# Minibinder variants against a MalT-like TPR protein

The target is a MalT-like TPR region domain-containing protein from Micrococcaceae.

Target sequence: MAGGVLGKGGRSVGPEGEIWHTDPSSLRDVVLDQAAMKAGLGEYPSLERVWALSLLDRGQQAVAEGQVLLTGSTDRFRPLLVLAHAYQRQYRWHEAALLQEEALRLARSPAREALVRYEIGRRFFDEALYRDAAAELEWAYDLYRTAGRERLARVCRQALHRAREVLAATCVTDYPSV

Starting binder: MTEGEEIVRAHLKKAFNILVLGGMSEEEAKRELREIVAELFPGVSPAERAENVREYLGRLEEVVERAERVVRARR

Structure prediction before any mutation:
Amino acid sequence: MAGGVLGKGGRSVGPEGEIWHTDPSSLRDVVLDQAAMKAGLGEYPSLERVWALSLLDRGQQAVAEGQVLLTGSTDRFRPLLVLAHAYQRQYRWHEAALLQEEALRLARSPAREALVRYEIGRRFFDEALYRDAAAELEWAYDLYRTAGRERLARVCRQALHRAREVLAATCVTDYPSV
Amino acid sequence: MTEGEEIVRAHLKKAFNILVLGGMSEEEAKRELREIVAELFPGVSPAERAENVREYLGRLEEVVERAERVVRARR
């Protein structure tokens, strides 16, 4: 979902499916139009710029700028998630986890909690911890559904289905029941 | 732990998680992972790999992909 972590600011990097999207197979965010994203780098607000740098594989710069953004922000919720995403894309899962735990403590609504749990679920998926991924994604799904956020709940359900699919395809059946 | 060491460890841990989920014991997974690493990093020490991690990112990703293929082949 393009606008979750970025909120309404996601408009500057384009709506879902134009410049970037979440790949349904890997649950990673991938660039669809690199030229368009690069052309916008000088104009993106700080939050969107860190996100774009992460997706363009400029991870060290994304982390450095994300840290500056976080330090300068009074509302730390979205900066924490964007910086965690930058760390995750560099396989720095421990740093991402710490930031996501702080974001979770700041989440004051079911919808914000769901967003953090969706991101944690994607991190677990990236780690190949598919059972843990499914648990977080199901939790996020339930939170979004209960909050009436049908579109976001659908995104979580699709990610949950993918995690369960990979788990089933990878996990060896102990014995046939015949 | 340095940034390079952390990135290498993350890829190796991911590949290990895949092998264990695919039915290998921890000892089997370690042995298989060691063989995969030996094939993809001939003559490259752990220190060199960590110190030059950006040069080796492609091979680290291949370690993970190889683990996935091994698991798929066992099904």

All structures and outcomes here are computed predictions, not laboratory measurements.

## Along the binder's first helix

Q: What does I7→A in the binder do to binding?

A: It weakens predicted binding, so the starting design remains the current lead. I7, in helix 1, only grazes target Q90, and with alanine the binder cannot be placed reliably. So faint a contact does not explain the loss.

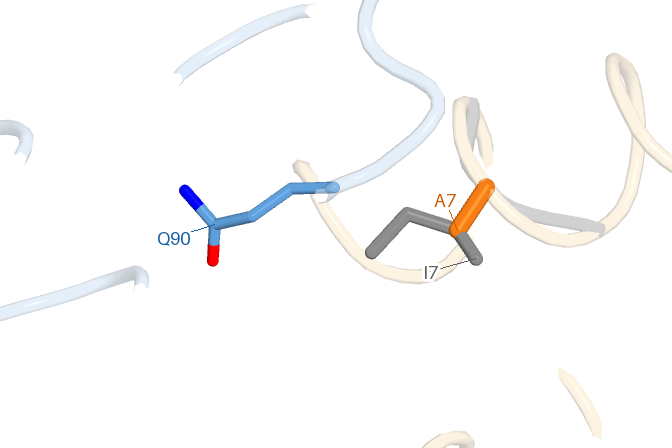
I7→A near target Q90, overlaid on the earlier pose, with the old side chain gray, the new one orange and the target blue. Each close-up shows one of several predicted models, with close polar atoms joined by dashes; only those that persist from model to model count as bonds in the text.

Q: Is G22→W something I'd regret ordering, binding-wise?

A: Not really; predicted binding is about the same, and the current lead stays. Binder G22, at the end of helix 1, brushes target T170 and V172. Tryptophan finds no lasting partner, and the binder docks differently.

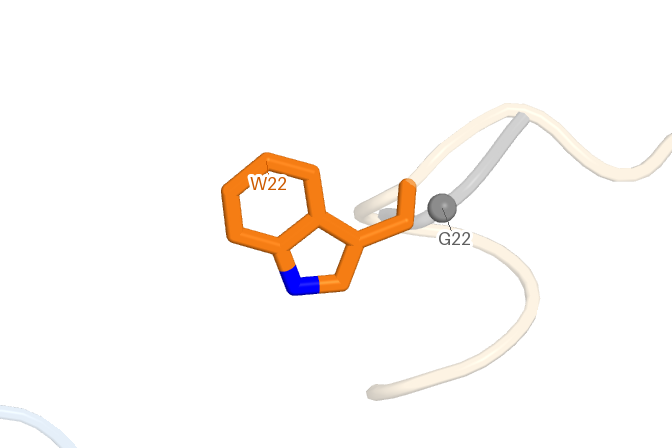
G22→W, with the old binder overlaid on the new pose.

Q: I'm thinking about E6→R for the binder. Worth it?

A: Probably, yes. A gain in binding is predicted, and this becomes the current lead. In helix 1, E6 forms a salt bridge with target R92 but lies near the target's negative E95. Arginine instead hydrogen-bonds to the backbone of target Q90 and rests against Y91 and R92, while binder I7 gains contact with Y91. This closer fit seems to outweigh placing two positive charges together.

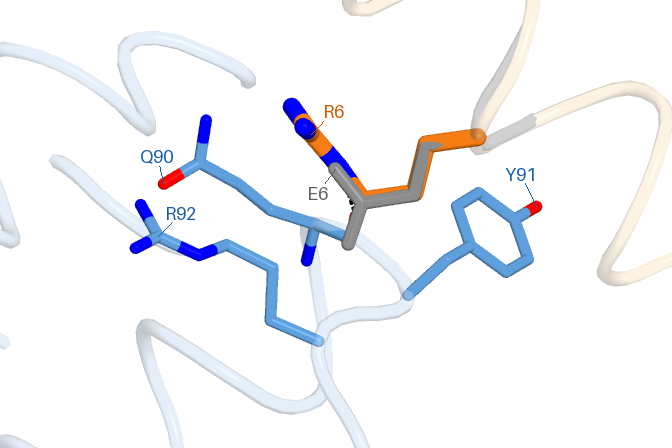
E6→R with target Q90, Y91 and R92, the old binder overlaid on the new pose.

## Helix 4 and the far end of helix 1

Q: If we make E68→R, do we lose affinity?

A: No, predicted affinity is roughly kept, but the change is not carried forward. Neither glutamate nor arginine holds on to the target from this site in binder helix 4, although the modelled pose differs.

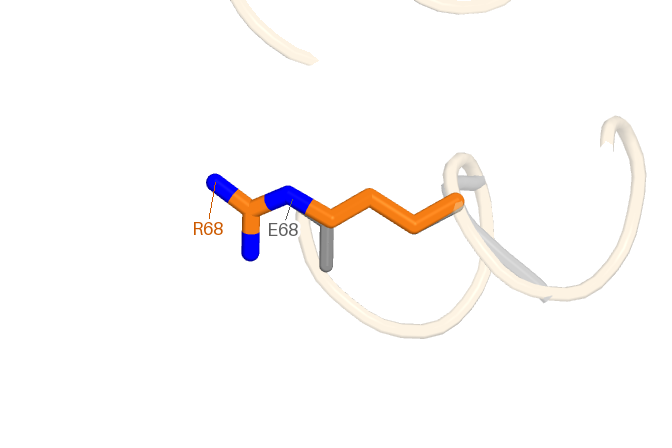
E68→R, with the old binder superimposed on the new pose.

Q: What does L21→F do to binding?

A: It weakens modelled binding, so leucine stays. L21, in binder helix 1, nestles among target Y130, L167, T170 and C171. Phenylalanine meets target E165 instead, in another pose. The largely nonpolar pocket probably fits a branched side chain better than a broad, rigid ring.

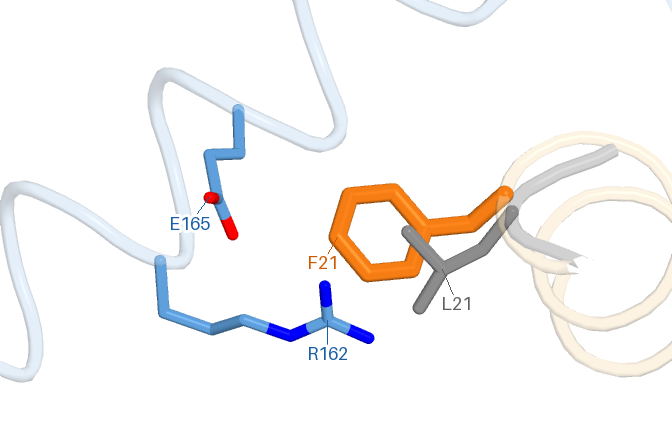
L21→F with target R162 and E165, the old binder overlaid on the new pose.

Q: Would I regret ordering G23→L?

A: Probably; predicted binding gets far worse, and the change is dropped. G23, in the binder loop after helix 1, lightly touches target V172. With leucine, no dependable pose emerges. The turn may need a backbone shape that glycine adopts easily, or it may lack room for a side chain.

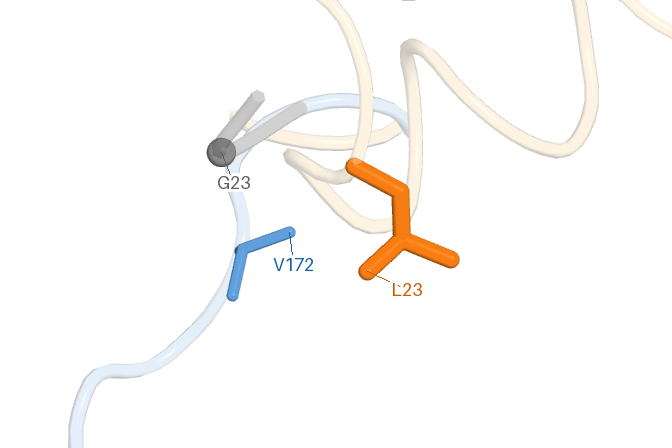
G23→L near target V172, with the variant overlaid on the earlier pose.

Q: How about E68→F for the binder? Is it worth making?

A: Probably, yes. A large gain in binding is predicted, and F68 joins R6 in the current lead. Where glutamate has no steady partner, phenylalanine lies against target Y130 and V166. Binder K14 also gains contact with target A128. The ring likely lets helix 4 extend the hydrophobic patch around binder L21, which also touches target Y130.

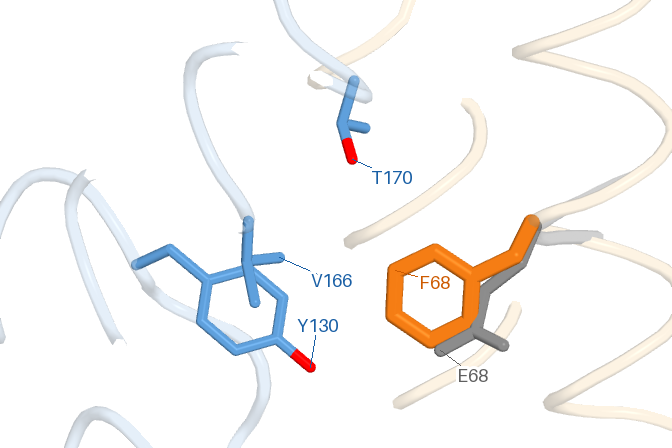
E68→F with target Y130, V166 and T170.

## Facing target Y91 and Y130

Q: If we make R6→Q, do we lose affinity?

A: Yes, predicted affinity falls, so R6 stays. Glutamine still leans on target R92 but loses the hydrogen bond to the Q90 backbone and the packing against Y91. Arginine's longer reach apparently matters more than relieving the charge repulsion.

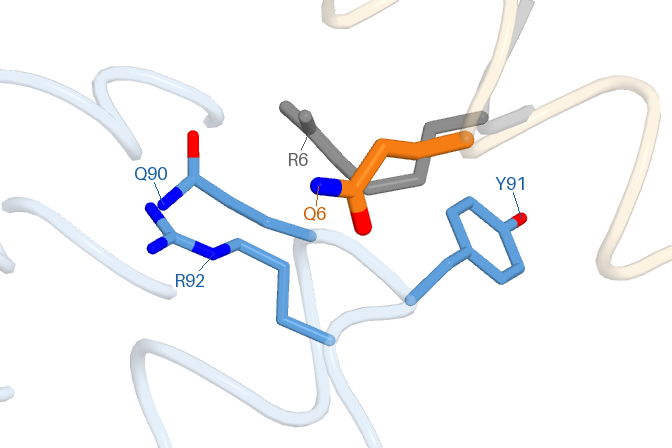
R6→Q with target Q90, Y91 and R92.

Q: What does F68→A do to binding?

A: It greatly weakens predicted binding, and the current lead keeps F68. Alanine loses the contacts with target Y130 and V166, and the binder sits differently. Together with the glutamate and arginine results, this suggests that the site rewards a large nonpolar surface, beyond simply removing a charge.

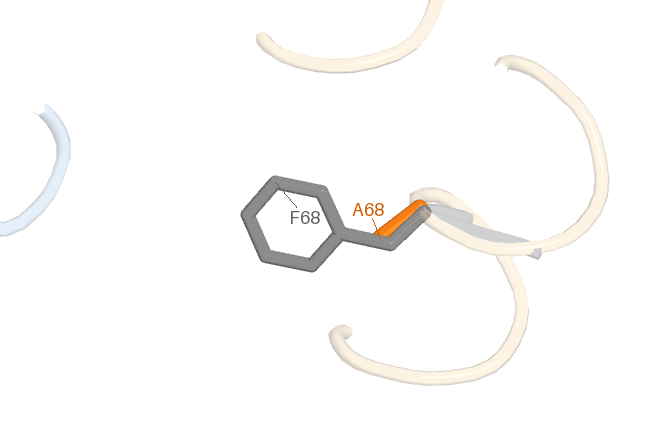
F68→A, with the old binder overlaid on the new pose.

## The second half of helix 1 and the periphery

Q: Is G22→D something I'd regret ordering?

A: Probably; computed binding gets much worse, so glycine stays. The light touch on target T170 and V172 disappears, aspartate finds no replacement, and the pose changes. Crowding alone is an unlikely reason, since the larger tryptophan is tolerated in the starting design.

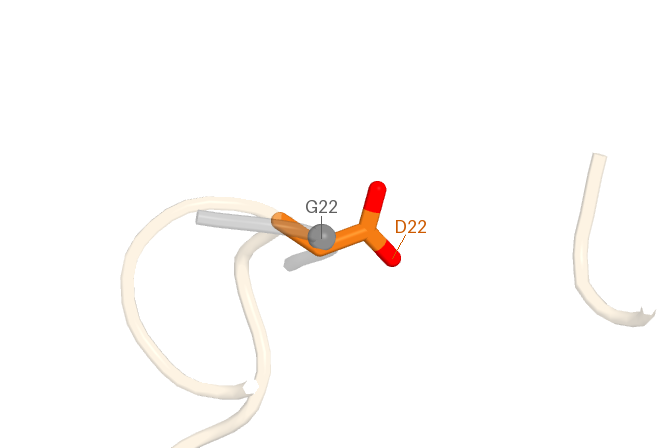
G22→D, with the old binder superimposed on the new pose.

Q: I'm considering I18→V. Worth it?

A: Probably not; binding is predicted to fall, and I18 is retained. From binder helix 1, isoleucine presses against target A128. Valine, one carbon smaller, makes no lasting contact, and the binder docks another way. It may be just too short for the gap.

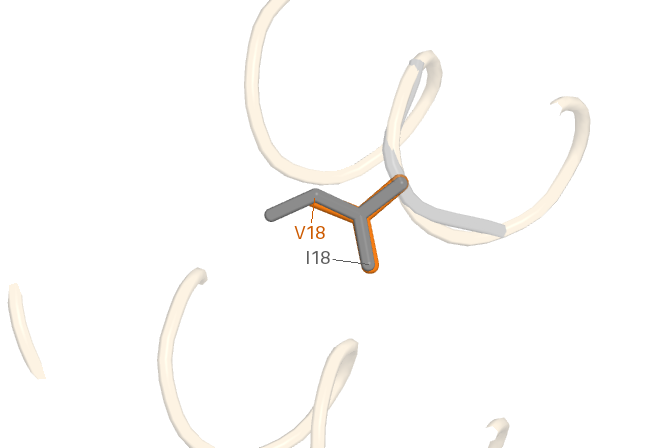
I18→V, with the old binder overlaid on the new pose.

Q: Does E55→G cost us affinity?

A: No, affinity is expected to hold about steady, and this step leaves the current lead as it is. Position 55, in binder helix 4, has no persistent target contact with either residue, which may explain the tolerance.

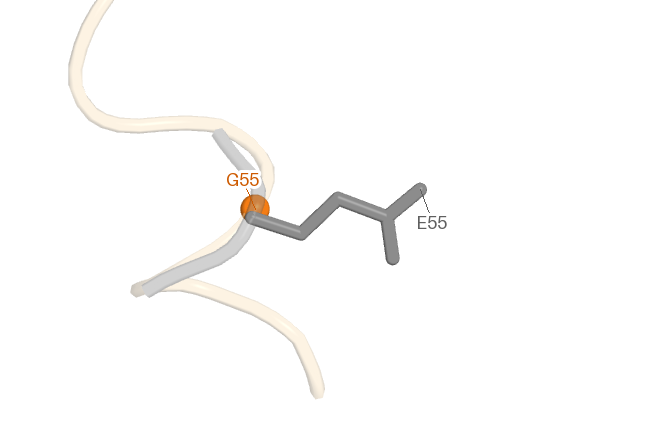
A close-up of E55→G in the binder.

Q: What does N17→R do to binding?

A: It sharply weakens predicted binding, so asparagine stays. N17, in binder helix 1, hydrogen-bonds to the backbone of target E127 and fits against A128 and L129. In a different pose, arginine touches target Y130, V166 and C171, hydrogen-bonds to the V166 and L167 backbones, and forms a salt bridge with D174. These new contacts apparently cannot replace the fit of a short amide beside the target's loop.

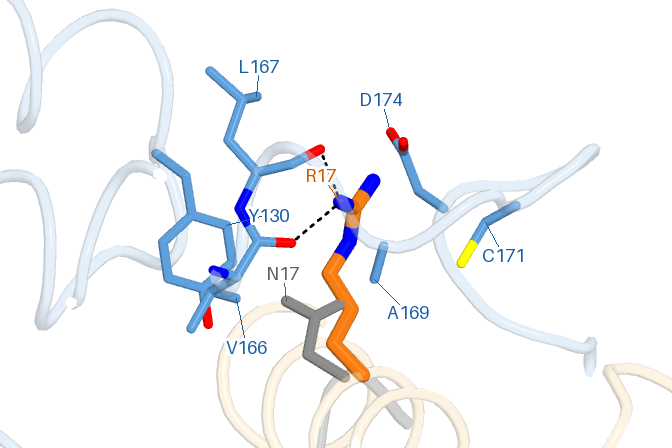
N17→R with target Y130, V166, L167, A169, C171 and D174, the old binder overlaid on the new pose.

Q: Would I regret ordering I18→Y, as far as binding goes?

A: Probably; modelled binding gets far worse, and the change is set aside. Packing against target A128 is lost, and in a new pose tyrosine merely skims target S25, S26 and R162. With valine also worse, the space seems matched to isoleucine's size and shape.

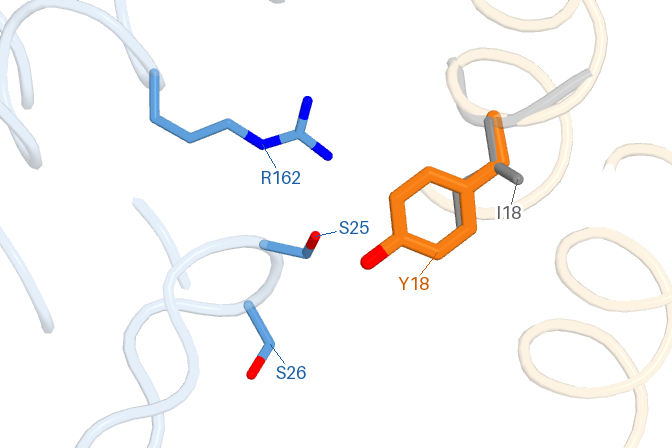
I18→Y with target S25, S26 and R162, the old binder overlaid on the new pose.

Q: I'm thinking about G22→S. Is it worth a try?

A: Probably not; binding is predicted to fall steeply, so G22 remains. Serine loses the faint contact with target T170 and V172, and the pose shifts. Binder H11 gains a hydrogen bond to target Y91, and binder K14 a salt bridge with target D126, but binder R6 comes away from Y91. All the replacements tried here move the binder, perhaps a costlier disturbance with R6 and F68 in place, though the contacts do not settle why tryptophan escapes a penalty.

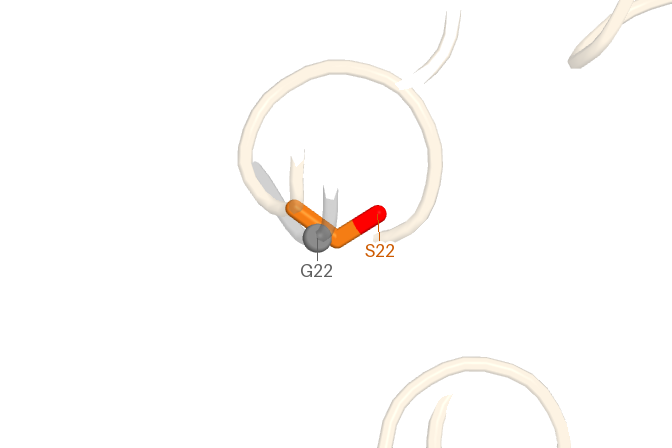
G22→S, with the old binder superimposed on the new pose.

Q: If we make A47→E, do we lose affinity?

A: No, we gain predicted affinity, and this variant becomes the current lead. Position 47 sits in binder helix 3, where neither alanine nor glutamate steadily touches the target. The contacts do not explain the gain.

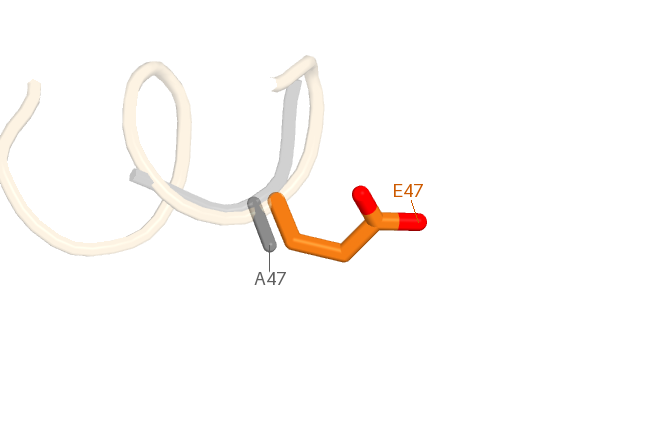
A close-up of A47→E in the binder.

## The whole interface

The best design carries E6→R + A47→E + E68→F. It is predicted to bind far better than the start, with a confidently modelled interface.

Final binder: MTEGERIVRAHLKKAFNILVLGGMSEEEAKRELREIVAELFPGVSPEERAENVREYLGRLEEVVERAFRVVRARR

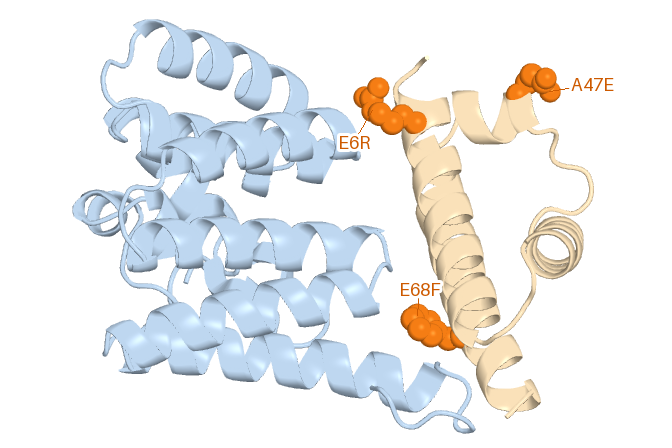
The final complex, with the target pale blue, the binder pale orange and the side chains that differ from the start as orange spheres.

The predictions favor a binder whose first helix carries most of the interface. Arginine at position 6 reaches the target's Q90 backbone, while binder I7, A10 and H11 gather around target Y91, and binder K14 lies against target W93, E127 and A128. Further along, they favor asparagine's short amide at 17 for the target's E127 backbone, isoleucine at 18 for A128, and leucine at 21 for the pocket of Y130, L167, T170 and C171.

On helix 4, they favor a large nonpolar ring at 68 against target Y130 and V166. Binder V71 touches target T170, and binder R75 hydrogen-bonds to the target's A168 and A169 backbones, though neither is varied here. Glutamate at 47 is preferred for reasons that remain unclear.

The predictions argue against shortening binder residues 6, 7, 18 or 68, and against arginine at 17 or aromatic rings at 18 and 21. Glycine is the safest choice at 22 and 23. New hydrogen bonds or salt bridges deserve caution when they come at the expense of existing packing.